The target is dihydrofolate reductase from Mycoplasmatota.

Target sequence: MINLIWAWDINRLIGSNQDLPWYYPEDLKYFKAVTLNKTVLMGRKTLDSILKRNKKPLPSRKNVVLSHQENVHDDVETIHDLKKYLLTHPNEDIFVIGGKSIFEQSIQYADKLYITEILKSYQGDIYLNDIDLSAFTLVSKTCQDDLCFCIYERKTTR

Starting minibinder sequence: SSELFADIDDMELFGAVAFIERGALEELKKTGKKVKDLSKEEVVELMIKAIENGDISDEKKEFLKNIVKERYESLIEDVLDYLREKEQ

Folding the sequences together gives this model.
Amino acid sequence: MINLIWAWDINRLIGSNQDLPWYYPEDLKYFKAVTLNKTVLMGRKTLDSILKRNKKPLPSRKNVVLSHQENVHDDVETIHDLKKYLLTHPNEDIFVIGGKSIFEQSIQYADKLYITEILKSYQGDIYLNDIDLSAFTLVSKTCQDDLCFCIYERKTTR
Amino acid sequence: SSELFADIDDMELFGAVAFIERGALEELKKTGKKVKDLSKEEVVELMIKAIENGDISDEKKEFLKNIVKERYESLIEDVLDYLREKEQ
Repeated sequence: MINLIWAWDINRLIGSNQDLPWYYPEDLKYFKAVTLNKTVLMGRKTLDSILKRNKKPLPSRKNVVLSHQENVHDDVETIHDLKKYLLTHPNEDIFVIGGKSIFEQSIQYADKLYITEILKSYQGDIYLNDIDLSAFTLVSKTCQDDLCFCIYERKTTR
Repeated sequence: SSELFADIDDMELFGAVAFIERGALEELKKTGKKVKDLSKEEVVELMIKAIENGDISDEKKEFLKNIVKERYESLIEDVLDYLREKEQ
């Protein structure tokens, strides 16, 4: 199953130059609960941000990075072809975790979207303005304080 | 050691460090000081001010202060690296 997971504010902001513009530990706990024991697939900048702060890849998950470079990290699988990986691993639950370019390239293959809506506006420079959700149906929305945890499923033709 | 007791959620650590880094930058801007002129004690002061001035609950402030205590040396270096990057 191919899943994308992100959080955005009311303007579709997702980040700022490897920064999180906000601090919502509730969303970070949700992210762990959803992705635990699964595959997490990311771009190099997202991996670098995780390594900088955590000093290691995300534990208890298979970490995969899309990069042109070889052997980026000993505990992370490096791949060079996103489409090939997604289509040749049908028995994995894959969560694409960012950044912008990887979300844009992978959404056409996604079965589900896990989107946290942050009900405030923040300052930043990385937006998902070009993401088209028309192929997906909202199937769950659970709100708590400033956050709504939304799940979308790809539409069936029935 | 803190490594043996890595009880903190990996994503909670990521979020906490990112918050402290951004907050420390905002506090540094108020002082007009350059990163090269900061002592370790001054970096810790910036981190604590960032937490105290944050628009977050007292429970979250206490959690973040505990992270500063548990990760003292490595967090100082992480914040310094972040501040140097933003100065350039």

All structures and binding effects described here are computed predictions, and none has been measured.

## Step 1: V17I

Binder V17, in helix 2, rests against target R53. The thing to know about V17I is that it leaves the predicted interaction about the same. Isoleucine meets the same arginine, so its extra carbon apparently adds little. V17 stays.

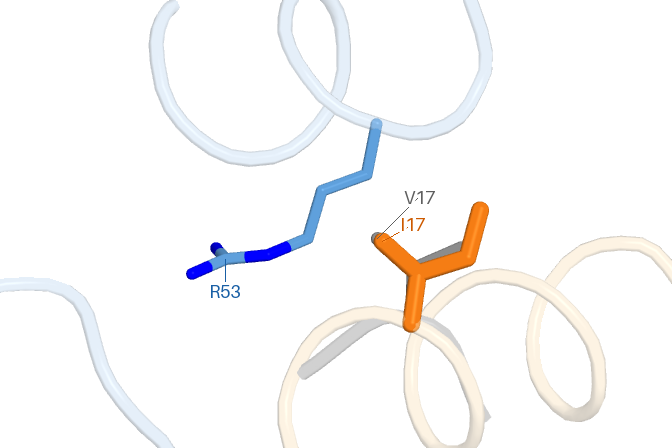
V17I beside target R53, with the old side chain in gray, the new one in orange and the target in blue. The close-ups each come from a single predicted structure, whose polar contacts are dashed; the text follows the consensus of the predictions, so the two can differ.

## Step 2: M11Q

Binder M11, in helix 2, lies against target L28 and F31. M11Q yields a binder predicted to grip far less firmly than the best design so far. The glutamine cannot be placed reliably, though a polar amide is probably a poor match for these hydrophobic residues. M11 stays.

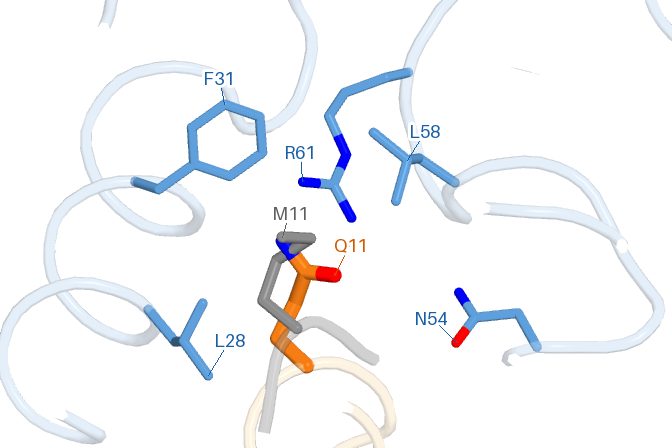
M11Q with target L28, F31, N54, L58 and R61.

## Step 3: E12A

Binder E12, in helix 2, touches target K29 and forms a salt bridge with it. Grafting E12A onto the best design so far leaves its modelled grip essentially unchanged. Alanine makes no lasting contact with the target, which suggests that the salt bridge is dispensable. The substitution is not carried forward.

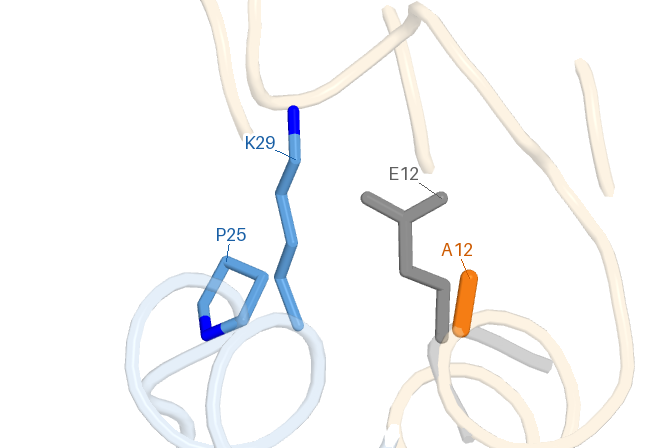
E12A with target P25 and K29.

## Step 4: K60W

Binder K60, in helix 4, contacts target Y23 and P25 and pairs with the charge of target E26. The thing to know about K60W is that it strengthens the predicted interaction, and it is kept.

Tryptophan gives up the salt bridge and lies against target P25 and K29. Elsewhere, binder D9 gains packing and a salt bridge with target K56, binder L13 reaches target N54, and binder E12 loses its salt bridge to target K29. The gain may come from these shifts, or from removing a positive charge near K29.

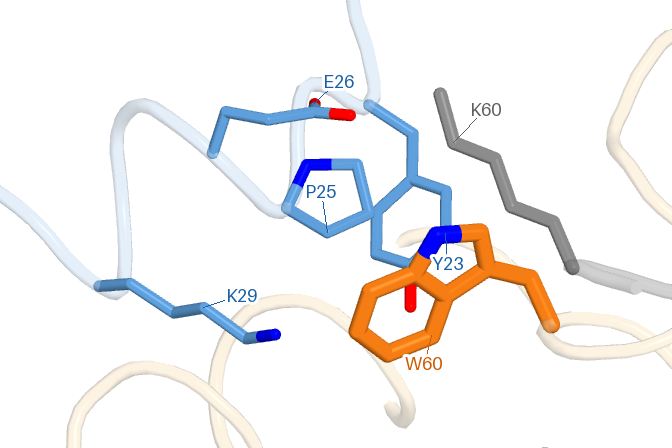
K60W with target Y23, P25, E26 and K29.

## Step 5: A18V

Binder A18, in helix 2, touches target R53. A18V yields a binder expected to hold about as firmly as the best design so far. Valine reaches target D19 and L20 as well as R53, while binder D9 stops packing against target K56. The added contacts bring no evident net benefit, and A18 stays.

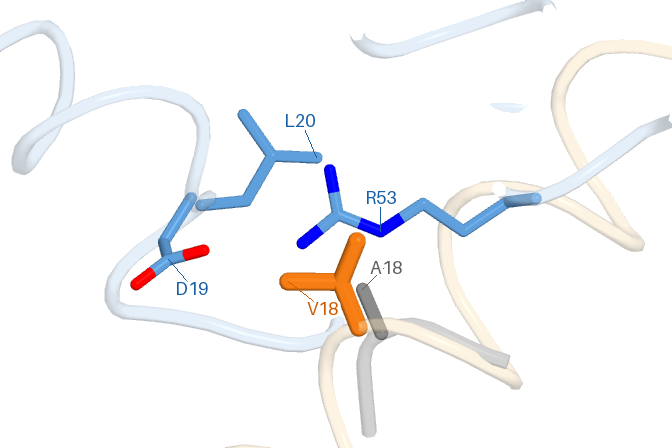
A18V with target D19, L20 and R53.

## Step 6: D78N

Binder D78, in helix 4, forms a salt bridge with target K55. Grafting D78N onto the best design so far improves its predicted grip, and the substitution joins W60.

Asparagine hydrogen-bonds to target K55 and to the backbone of target K52. Its amide can donate hydrogen bonds as well as accept them, which may suit this spot better than a carboxylate that only accepts.

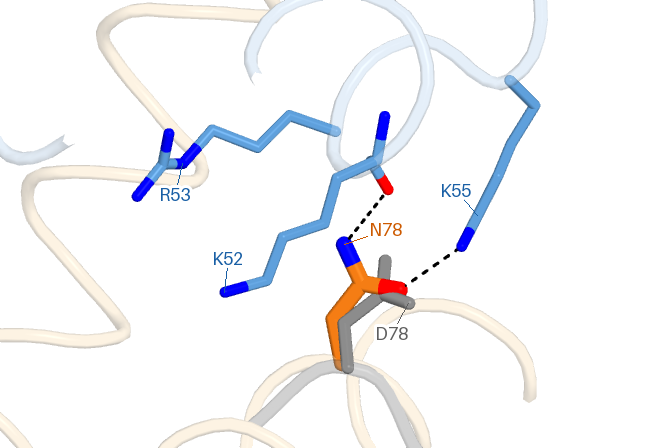
D78N with target K52, R53 and K55.

## Step 7: W60D

Binder W60, in helix 4, sits against target P25 and K29. The thing to know about W60D is that it strengthens the computed interaction, so D60 goes forward with N78.

Aspartate only grazes target Y23 and P25, and the contacts do not explain the gain. The order of preference, from lysine up through tryptophan to aspartate, would fit a longer-range effect of the positive charge on target K29. Acidic target E26 is also nearby, however, so that reading is tentative.

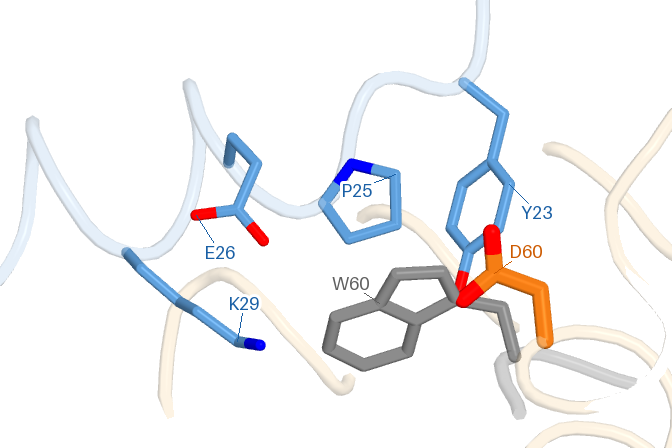
W60D with target Y23, P25, E26 and K29.

## Step 8: D9F

Binder D9, in a loop, leans on target K56. D9F yields a binder whose predicted grip roughly matches that of the best design so far. Phenylalanine merely brushes target K32, while binder D7 gains a salt bridge to target K56 and binder I8 a backbone hydrogen bond to target K32. These neighbors may make up for the lost contact. D9 stays.

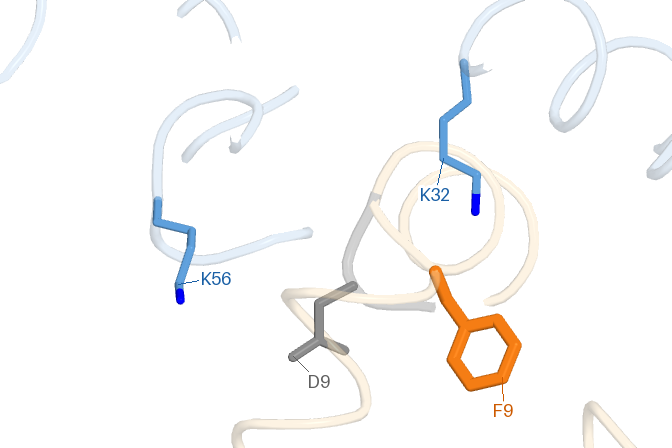
D9F with target K32 and K56.

## Step 9: A18V with D60 and N78

Binder A18 still touches only target R53. Grafting A18V onto the best design so far, now carrying D60 and N78, makes little difference to its modelled grip. Valine again adds contacts with target D19 and L20. There seems to be room for it but no reward for filling the space, and it is set aside.

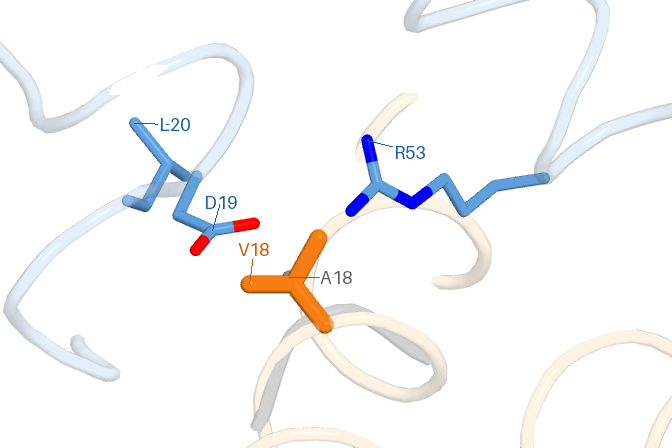
A18V beside target D19, L20 and R53.

## Step 10: D9E

D9E lengthens the acidic binder loop residue that rests on target K56. The thing to know about this substitution is that it leaves the predicted interaction largely alone. Glutamate keeps that contact, adding a salt bridge to K56 and a backbone hydrogen bond to target N54. The cost of ordering and desolvating a flexible side chain may offset these bonds. D9 stays.

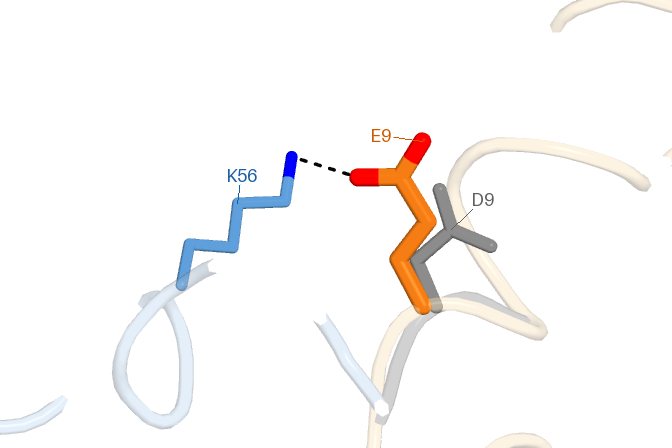
D9E with target K56.

## Step 11: M11Q with D60 and N78

Binder M11 now nestles against target L58 as well as L28 and F31. M11Q yields a binder with a far weaker predicted grip than the best design so far. This time glutamine settles against target L28 and F31, without the L58 contact. Occupying the site is apparently not enough, probably because the amide sheds water without finding hydrogen-bond partners. M11 is retained.

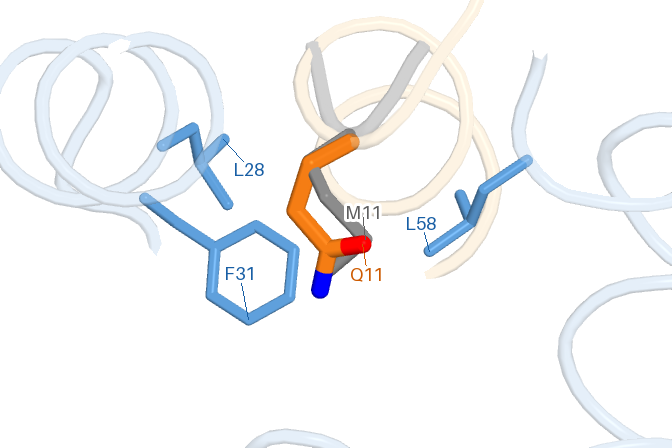
M11Q with target L28, F31 and L58.

## Step 12: E12V

Binder E12 still touches target K29, now without a salt bridge. Grafting E12V onto the best design so far loosens its predicted grip, so E12 stays.

Valine keeps the K29 contact, but two hydrogen bonds disappear: one from the backbone of binder F14 to target N54, and one from binder R22 to the backbone of target L20. Since alanine is tolerated here in the starting design, lost charge is an unlikely cause. The β-branched valine may instead disturb how helix 2 sits.

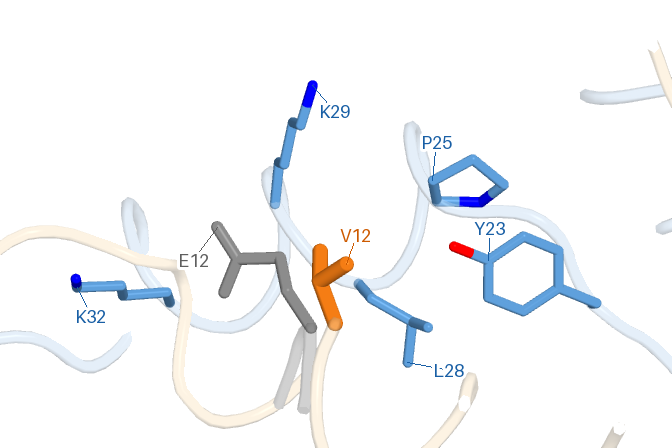
E12V with target Y23, P25, L28, K29 and K32.

## Step 13: F19W

Binder F19, in helix 2, packs against target Y23. The thing to know about F19W is that it weakens the modelled interaction. Tryptophan meets the same tyrosine, so the contacts alone give no explanation, though the larger ring may fit less comfortably. F19 stays.

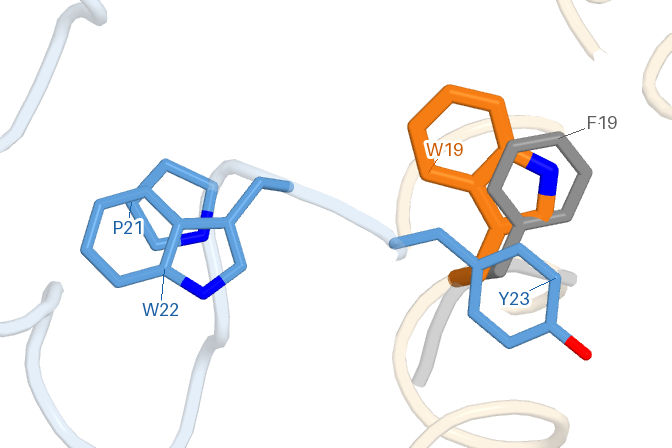
F19W with target P21, W22 and Y23.

## Step 14: F14Y

Binder F14, in helix 2, lies against target S49, I50 and R53, and its backbone hydrogen-bonds to target N54. F14Y yields a binder predicted to grip about as firmly as the best design so far. Tyrosine keeps these contacts, reaches target L20 and hydrogen-bonds to target S49 and R53. The new bonds may only repay the cost of taking the hydroxyl out of water. F14 stays.

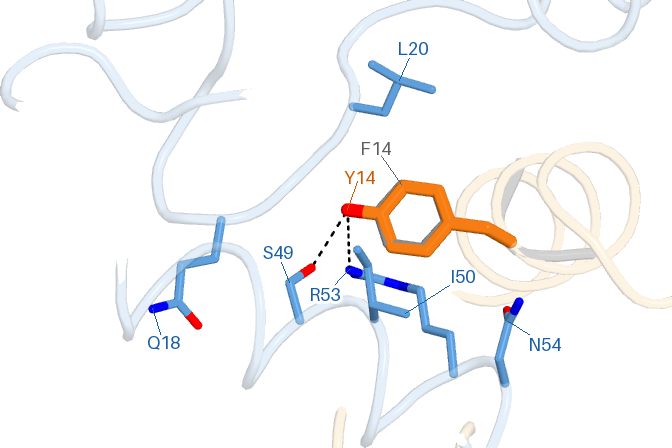
F14Y with target Q18, L20, S49, I50, R53 and N54.

## Step 15: Y82N

Binder Y82, in helix 4, both packs against target D19 and hydrogen-bonds to it. Grafting Y82N onto the best design so far greatly loosens its predicted grip. Asparagine loses both interactions and makes only glancing contact with target K52. It is probably too short to stand in for the ring and its hydroxyl. Y82 stays.

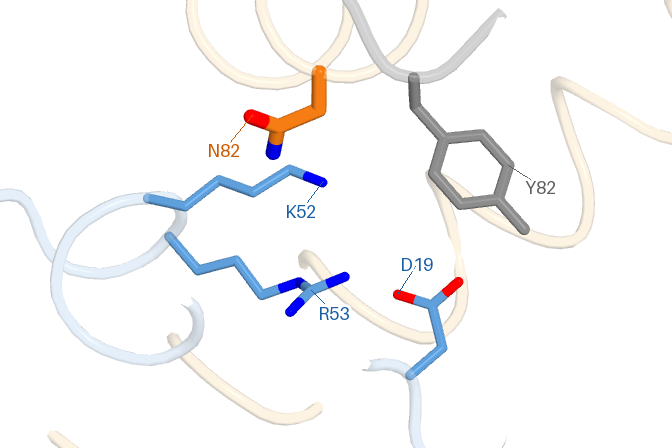
Y82N with target D19, K52 and R53.

## The resulting design

The best design overall comes from step 7 and carries K60D/D78N relative to the start. It is predicted to bind far better than the starting design, and its interface is modelled with confidence.

Final sequence: SSELFADIDDMELFGAVAFIERGALEELKKTGKKVKDLSKEEVVELMIKAIENGDISDEDKEFLKNIVKERYESLIENVLDYLREKEQ

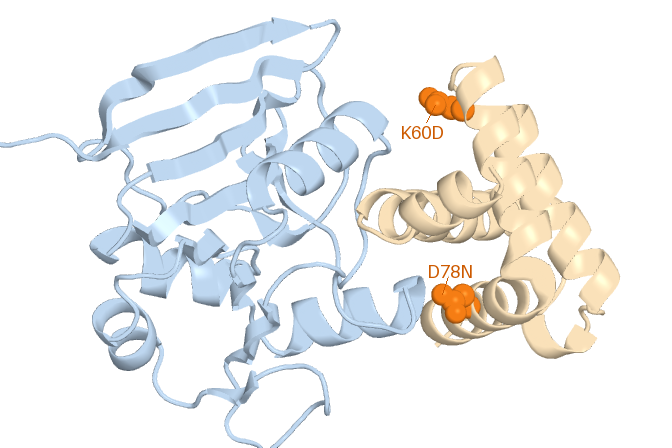
The final complex, with the target in pale blue, the binder in pale orange and the side chains from K60D/D78N as orange spheres.

## What this target wants

The predictions most strongly favor keeping two binder residues: hydrophobic M11 against target L28, F31 and L58, and Y82, whose ring and hydroxyl can reach target D19. They also favor a neutral amide at binder position 78 for hydrogen bonds to target K52 and K55. At binder position 60, aspartate does best of the three residues tried, despite making little direct contact. Phenylalanine is preferred to tryptophan at binder position 19, against target Y23, while either phenylalanine or tyrosine serves at position 14.

The substitutions the predictions advise against are polar amides at binder positions 11 and 82, valine at 12 and the larger ring at 19. Binder positions 9, 17 and 18 tolerate the changes tried without benefiting from them, so an added contact or salt bridge is not by itself a reason to expect tighter binding.